# Fitting a nanobody to RsfS

The nanobody covers a largely hydrophobic patch on ribosomal silencing factor RsfS from Atribacterota. Strands, helices and loops supply aromatic and aliphatic side chains, with a few charged ones among them.

Target sequence: MNPKEKCLIVLEVADEKKMQDVVVLDLRNVFPVADYWIIGSAATFIQTKAIAEEIKKTLDSYSVQPFHIEGFDAGEWILMDYGDVIVHIFREEERQYYQLEKLWRNALLVYSKELQVNKFNEID

Starting nanobody: QLQLVESGGGLVQAGGSLRLSCTASGSTLMMGWFRQGPGKEREFVAVIFVPFGVTYYVDSVKGRFTISRDNAKNTLYLQMNSLKSEDTAVYYCAAGDLKNPQFDYWGKGTRVTVSS

Here is the predicted structure of the unmutated complex.
Amino acid sequence: MNPKEKCLIVLEVADEKKMQDVVVLDLRNVFPVADYWIIGSAATFIQTKAIAEEIKKTLDSYSVQPFHIEGFDAGEWILMDYGDVIVHIFREEERQYYQLEKLWRNALLVYSKELQVNKFNEID
Amino acid sequence: QLQLVESGGGLVQAGGSLRLSCTASGSTLMMGWFRQGPGKEREFVAVIFVPFGVTYYVDSVKGRFTISRDNAKNTLYLQMNSLKSEDTAVYYCAAGDLKNPQFDYWGKGTRVTVSS
């Protein structure tokens, strides 16, 4: 499964689970680590865990396994590492504190639910 | 200002090992190693995302190099095994923090020379 297809599946789950303020950053020309970061939030750590569980369940059904998942027990910031795609699920307070989407000064915003941006058809 | 001090460079025969260290004077969000070989541009080697200890490597060093961090000592390591002549470079420690999360802070570098 290519990284764009992984993103689209995660975004569909995020929409179903009402993940807030979901963005996708294209890092392919900024950092040789991952192709995409997906960042979103939820009001409670119960909701962040439920989102992570549904993402994992859905990608498992396509035989797509994460290399590791971090921060699940606390639910304040969950990192799901699929290699070429990294999913960050924040409790709302932690997202405002870390502002992780600003980490990559030259990252390309290719999806934003809030800003109604979807550029996946314009990228590889 | 975040200060980064590298050490551990030296001369080593091909197939050998070295361990580089980098001590940071303050809190970091990302820390990494970059290198610049003779006549080449500076290139990414490895990075650690400090909050979770998640690591990433350039393909040419995967399986040979291991990045790690001692949180108590605020020290970044690069264990370099199975060294090749292509690994000859000045190795730089770089970091970002919450105010400047990009790699805006750099050490002075430590030289690694791999002889055939």
């Amino acid at each position: 499964m290519n990284p764009k297809e992984k993103c689209l599946i995660v975004l569909e789950v995020a929409d179903e689970k009402k993940m807030q303020d979901v963005v996708v950053l294209d890092l392919r020309n900024v950092f040789p680590v991952a192709d995409y970061w997906i960042i979103g939030s939820a009001a409670t750590f119960i909701q962040t865990k439920a989102i992570a569980e549904e993402i994992k369940k859905t990608l498992d059904s396509y035989s797509v396994q994460p290399f590791h998942i971090e921060g699940f027990d606390a639910g304040e910031w969950i990192l799901m590492d699929y290699g070429d795609v990294i999913v960050h699920i924040f409790r709302e307070e932690e997202r405002q504190y870390y502002q992780l989407e600003k980490l990559w000064r030259n990252a390309l915003l290719v999806y934003s639910k809030e800003l109604q941006v979807n550029k996946f058809n314009e990228i590889d | 200002q975040l200060q980064l001090v590298e050490s551990g460079g030296g001369l080593v025969q091909a197939g050998g090992s070295l361990r580089l260290s980098c001590t940071a004077s303050g809190s970091t969000l990302m820390m990494g190693w970059f290198r610049q070989g003779p006549g080449k541009e500076r290139e990414f080697v490895a990075v650690i995302f400090v909050p979770f200890g998640v690591t990433y490597y350039v393909d040419s060093v995967k399986g040979r190099f291991t990045i790690s961090r001692d949180n108590a000592k605020n020290t970044l390591y690069l264990q370099m095994n199975s060294l090749k002549s292509e690994d000859t470079a000045v190795y730089y420690c770089a970091a970002g923090d919450l105010k400047n999360p990009q790699f805006d802070y750099w050490g002075k570098g430590t030289r690694v020379t791999v002889s055939s």

Every structure and binding outcome here is computed, not measured. Numbering runs sequentially along each chain, following no antibody scheme. Each mutant is built on the best design so far and compared with it. Mutated residues belong to the binder, and their contact partners to the target.

## Met30Ala/Phe52Leu/Leu98Pro

Binder Met30 touches target Leu103 and Trp104, Phe52 lies on strand residues Glu70, Trp77 and Leu79, and Leu98 meets helical Tyr97 and Tyr98. What happens when all three shrink?

Prediction: Predicted affinity is higher, and all three mutations carry forward. Ala30 keeps Leu103, Leu52 keeps Trp77 and Leu79, and Pro98 keeps Tyr97. Binder Phe49 trades Leu79 for Trp37, and Pro51 gains Tyr98. Smaller side chains may let their neighbours settle, though no single mutation can be credited.

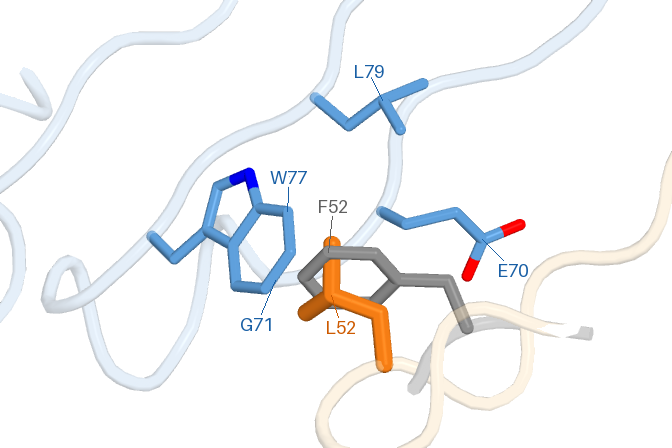
Phe52Leu, with the old side chain gray, the new one orange, and target Glu70, Trp77 and Leu79 blue. In every panel, a dashed line is a polar contact in that particular model; the description keeps to bonds found in a majority of the models.

## Leu52Asn/Pro98Phe/Pro101Tyr

Leu52 rests on Trp77 and Leu79, Pro98 on Tyr97, and Pro101 on Lys102. How do an amide and two aromatics fare instead?

Prediction: This mutant comes out far behind in the prediction, with no reliable placement on the target. Lost hydrophobic contact or loop stiffness could be responsible.

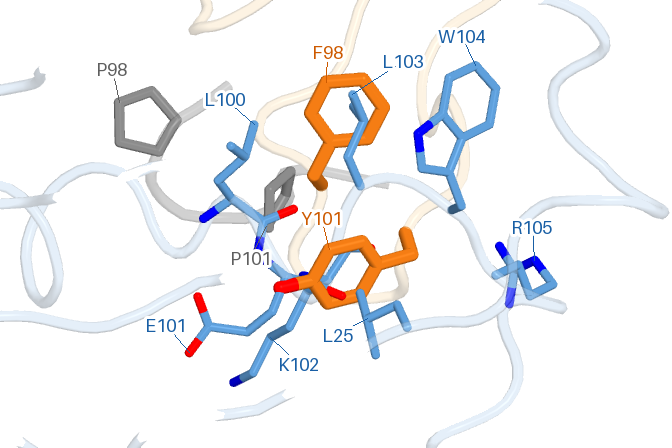
Pro101Tyr and Pro98Phe, overlaid on the earlier pose, near target Leu100, Lys102 and Leu103.

## Val47Tyr/Phe49Val/Leu52Tyr

Val47 touches Phe31, Phe49 sits among Trp37, Trp77, Leu100 and Leu103, and Leu52 meets Trp77 and Leu79. What follows from redistributing the aromatic rings?

Prediction: Predicted affinity is much lower, and the binding geometry is uncertain. Valine may underfill the hydrophobic cluster while the tyrosines crowd its flanks.

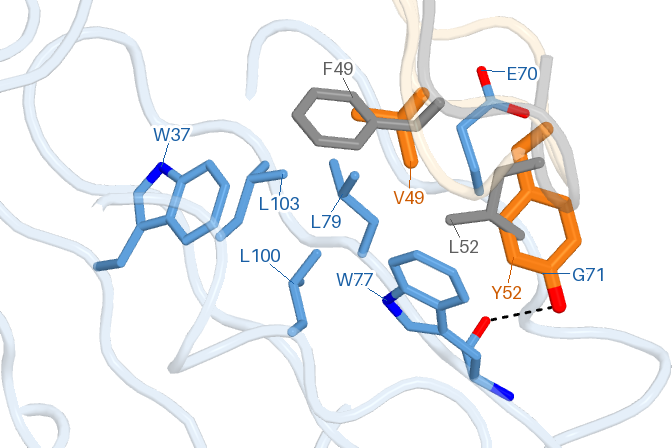
Leu52Tyr and Phe49Val beside target Trp37, Trp77 and Leu79.

## Pro98Leu

Pro98 leans on Tyr97 in a target helix. Does restoring leucine matter?

Prediction: Predicted affinity is essentially unchanged, so proline stays. Leucine reaches both Tyr97 and Tyr98 without evident benefit. This suggests that the first mutant's gain owes more to its other mutations.

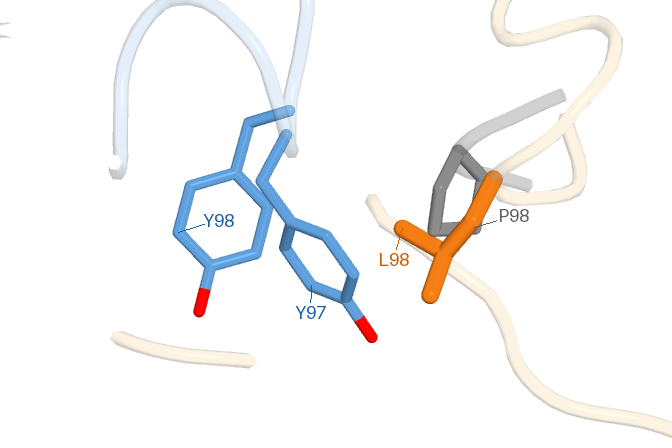
Pro98Leu beside target Tyr97 and Tyr98.

## Tyr56Arg

Tyr56 lies against Phe31, Val33, Asp81 and Ile86, and hydrogen-bonds to Asp81. What does a positive charge do opposite that acid?

Prediction: Arginine comes out behind in the prediction. It forms a salt bridge with Asp81 and hydrogen bonds to the backbone of Val33 and Gly83, but leaves Phe31 and Ile86. The polar gains probably fail to repay the ring's lost packing.

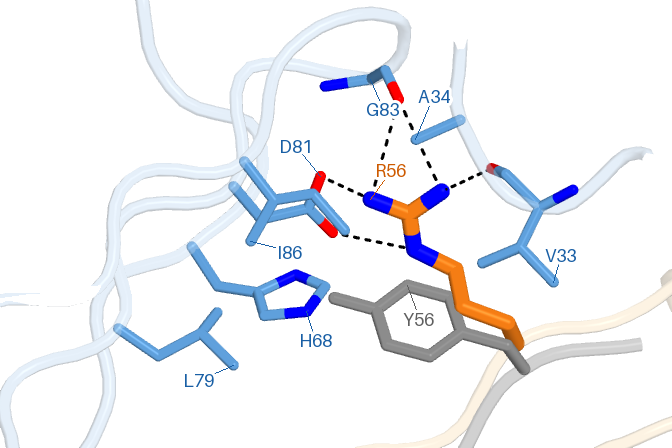
Tyr56Arg among target Val33, Asp81, Gly83 and Ile86.

## Phe49Met

Phe49 contacts Trp37, Trp77, Leu100 and Leu103. How does a flexible hydrophobic chain compare with the ring?

Prediction: Predicted affinity is lower. Methionine retains Trp37 and Leu103 but loses Trp77 and Leu100. A broad, rigid ring seems better at spanning the target's strands and helix.

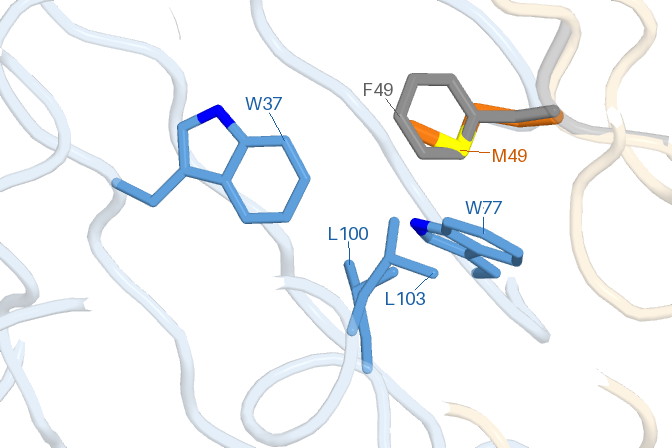
Phe49Met among target Trp37, Trp77, Leu100 and Leu103.

## Asn100Asp

Binder Asn100 has no lasting contact with the target. Does making it acidic change anything?

Prediction: With aspartate, predicted affinity is higher, and the mutation is kept. Asp100 also lacks a consistent partner, so the contacts do not explain the gain.

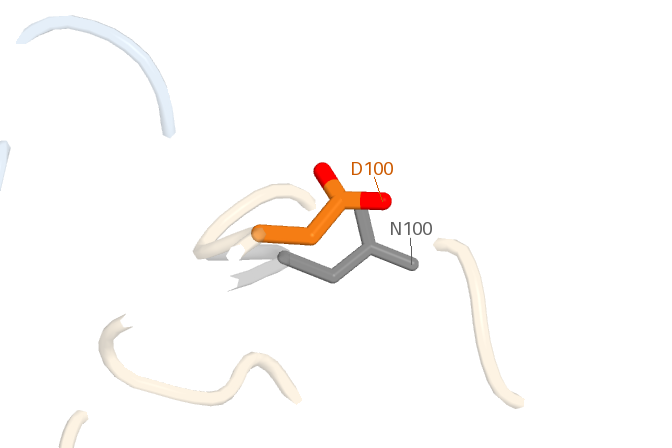
Asn100Asp, with no target residue near enough to draw.

## Gln102Ser

Gln102 hydrogen-bonds to Arg105 in a target loop. What is the effect of a shorter polar side chain?

Prediction: Serine comes out ahead in the prediction and joins the best design so far. It only grazes Lys102, Leu103 and Arg105, but binder Phe34 and Phe44 now reach Trp104, and binder Val58 reaches Pro32. Removing bulk may let the nanobody's framework sit closer.

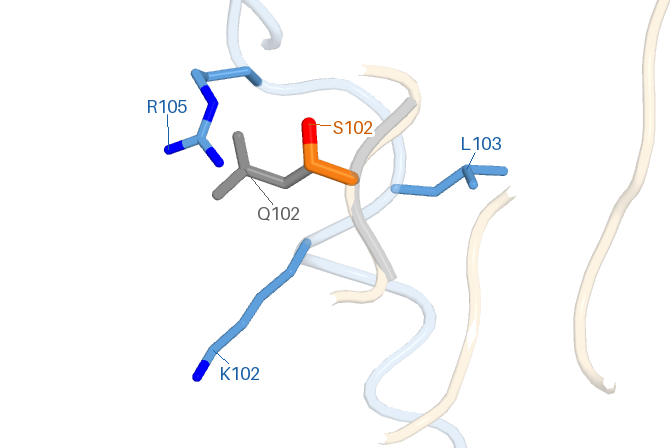
Gln102Ser near target Lys102, Leu103 and Arg105.

## Pro101Ala

Pro101 rests against Lys102. What happens with alanine in this binder loop?

Prediction: Predicted affinity is far lower. Alanine still touches Lys102 and adds Gln99, while binder Asp104 loses its packing against Arg105. These shifts seem small for such a drop, so proline may matter mainly by shaping the loop.

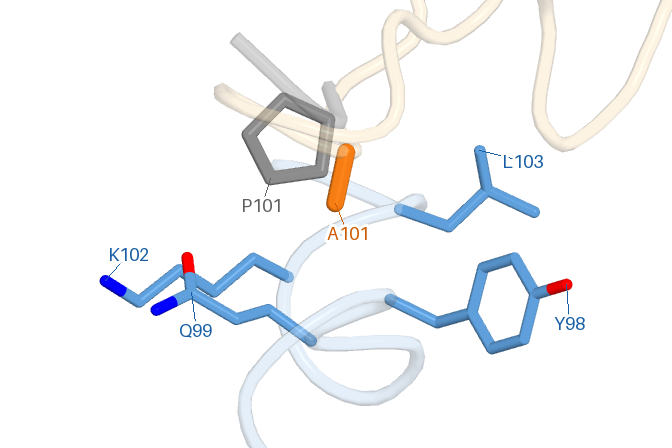
Pro101Ala beside target Gln99 and Lys102.

## Val54Glu/Pro101Trp/Phe103Val

Val54 touches Glu70 and Leu79, and Pro101 touches Lys102. Binder Phe103 lies against target Leu103 and Trp104, sharing a backbone hydrogen bond with the leucine. How does replacing all three play out?

Prediction: The mutant falls far behind in the prediction, and no dependable complex emerges. Glu54 may repel target Glu70, and the other mutations may disturb the loop, but their effects cannot be separated.

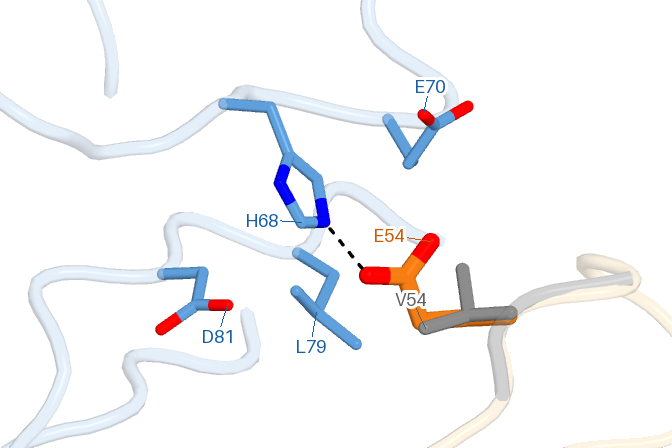
Val54Glu near target His68, Glu70, Leu79 and Asp81.

## Leu52Trp/Gly96Ala/Asp104Ser

Leu52 covers Trp77 and Leu79, Gly96 just brushes Leu103, and Asp104 forms a salt bridge with Arg105. What if the first two grow and the third turns neutral?

Prediction: Predicted affinity is much lower. Trp52 adds Glu70, Ala96 stays marginal, and Ser104 hydrogen-bonds to Arg105. Binder Leu29, Ala30 and Phe34 lose Leu100, Leu103 and Trp104, respectively. The missing charge pair or displacement by added bulk could account for this.

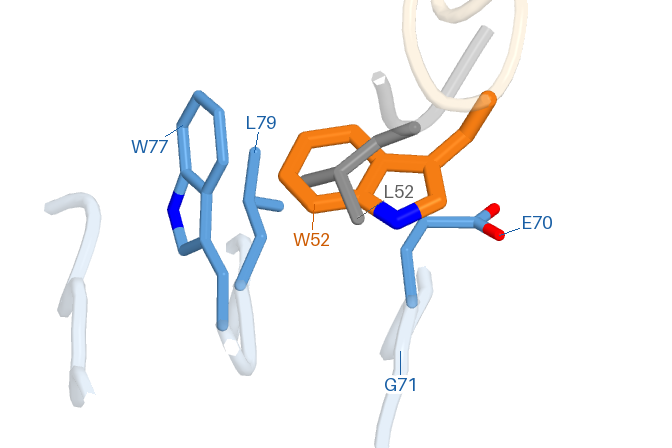
Leu52Trp beside target Glu70, Trp77 and Leu79.

## Ala30Tyr/Val47Phe/Pro51Ile

Ala30 meets Leu103, Val47 meets Phe31, and Pro51 meets Trp77 and Tyr98. What do larger side chains do here?

Prediction: The mutant comes out about level in the prediction and is not adopted. Tyr30 touches Leu100 and Leu103 and hydrogen-bonds to the backbone of Tyr98. Phe47 switches to Leu103, and Ile51 keeps only Trp77. Gains and losses appear to cancel.

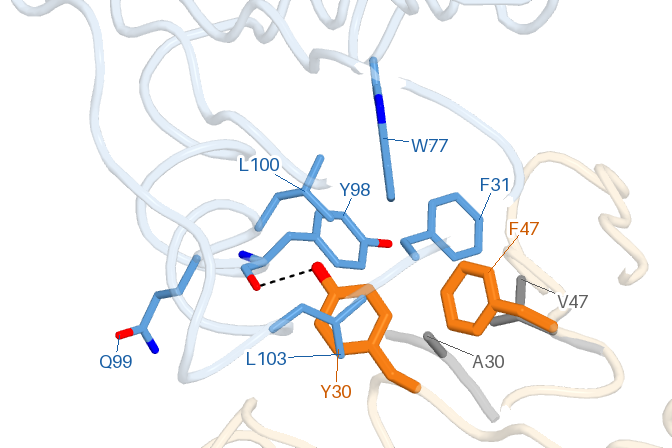
Ala30Tyr and Val47Phe near target Phe31, Tyr98, Leu100 and Leu103.

## Phe103Tyr

Binder Phe103 pairs its backbone with target Leu103 and nestles against that residue and Trp104. What difference does a hydroxyl make?

Prediction: Tyrosine comes out far behind in the prediction. It still touches Leu103 but loses the backbone bond and Trp104, which also parts from binder Phe34 and Phe44. The hydroxyl probably fits poorly in this nonpolar cluster.

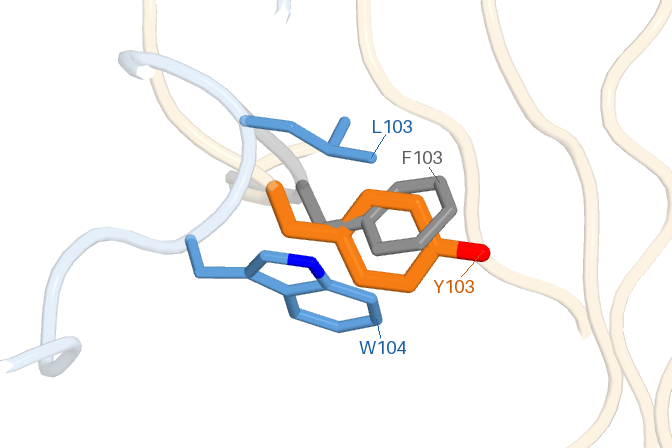
Phe103Tyr beside target Leu103 and Trp104.

## Ala30Leu/Phe49Leu/Leu52Phe

Ala30 touches Leu103, Phe49 spans Trp37, Trp77, Leu100 and Leu103, and Leu52 lies on Trp77 and Leu79. What if all three change shape but stay hydrophobic?

Prediction: Predicted affinity is far lower, with no trustworthy binding arrangement. Hydrophobicity alone seems insufficient. Losing the Phe49 ring may contribute, as with methionine.

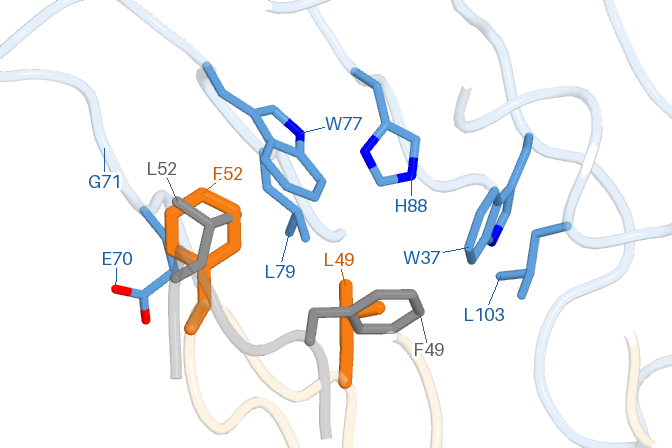
Leu52Phe and Phe49Leu near target Trp37, Trp77 and Leu79.

## Pro98Ser

Pro98 touches Tyr97 and now makes a backbone hydrogen bond to Gln99. How does a small polar residue compare?

Prediction: Serine comes out behind in the prediction and holds no persistent contact. Since leucine is tolerated here, the likely need is for nonpolar surface against Tyr97 more than for proline's rigidity.

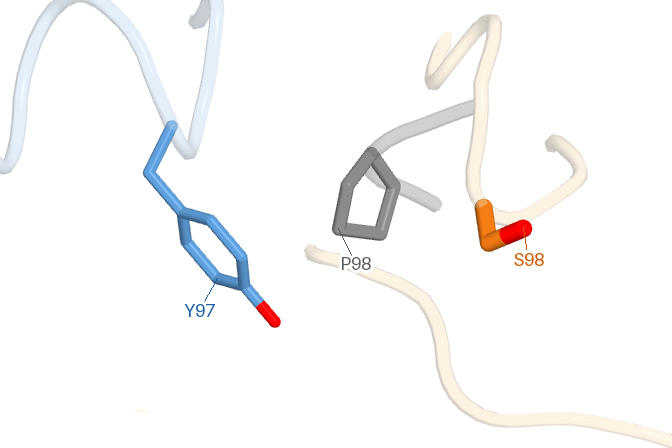
Pro98Ser beside target Tyr97.

## Thr28Ser/Leu52Ile/Pro101Val

Thr28 skims Tyr97 and Tyr98, Leu52 contacts Trp77 and Leu79, and Pro101 contacts Lys102. What comes of replacements of similar size?

Prediction: Predicted affinity is much lower, and the nanobody cannot be placed with confidence. Losing Pro101 is a plausible cause, given the alanine result, though the other mutations may contribute.

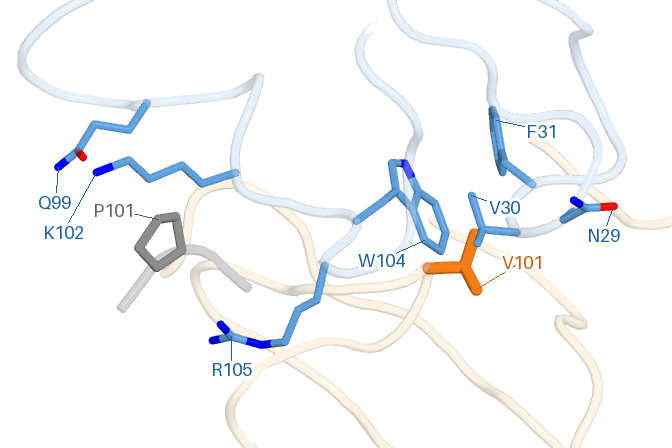
Pro101Val, overlaid on the earlier pose, near target Gln99, Lys102 and Trp104.

## What this target wants from a binder

The best design overall carries Met30Ala/Phe52Leu/Leu98Pro/Asn100Asp/Gln102Ser. Its predicted affinity is far higher than the starting nanobody's, and its interface is modelled with confidence.

Final sequence: QLQLVESGGGLVQAGGSLRLSCTASGSTLAMGWFRQGPGKEREFVAVIFVPLGVTYYVDSVKGRFTISRDNAKNTLYLQMNSLKSEDTAVYYCAAGDPKDPSFDYWGKGTRVTVSS

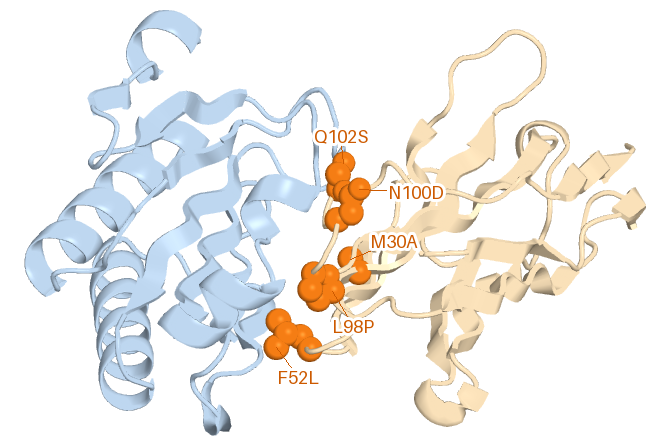
The final complex, with the target pale blue, the binder pale orange, and side chains that differ from the start as orange spheres.

The predictions favor three aromatic anchors on the binder: Phe49 among target Trp37, Trp77, Leu100 and Leu103; Tyr56 against Phe31, Val33 and Ile86, hydrogen-bonded to Asp81; and Phe103 against Leu103 and Trp104. In the binder's long loop they favor proline or leucine at 98, aspartate at 100, proline at 101 and a small serine at 102. Ala30, Leu52 and the salt bridge from Asp104 to target Arg105 also appear suitable, though the evidence comes only from combined mutations.

The changes to avoid, according to the predictions, are removing the rings at binder positions 49 and 56, adding a hydroxyl at 103, putting serine at 98 and replacing Pro101. On this surface, a new polar bond seems a poor trade for well-fitted hydrophobic packing.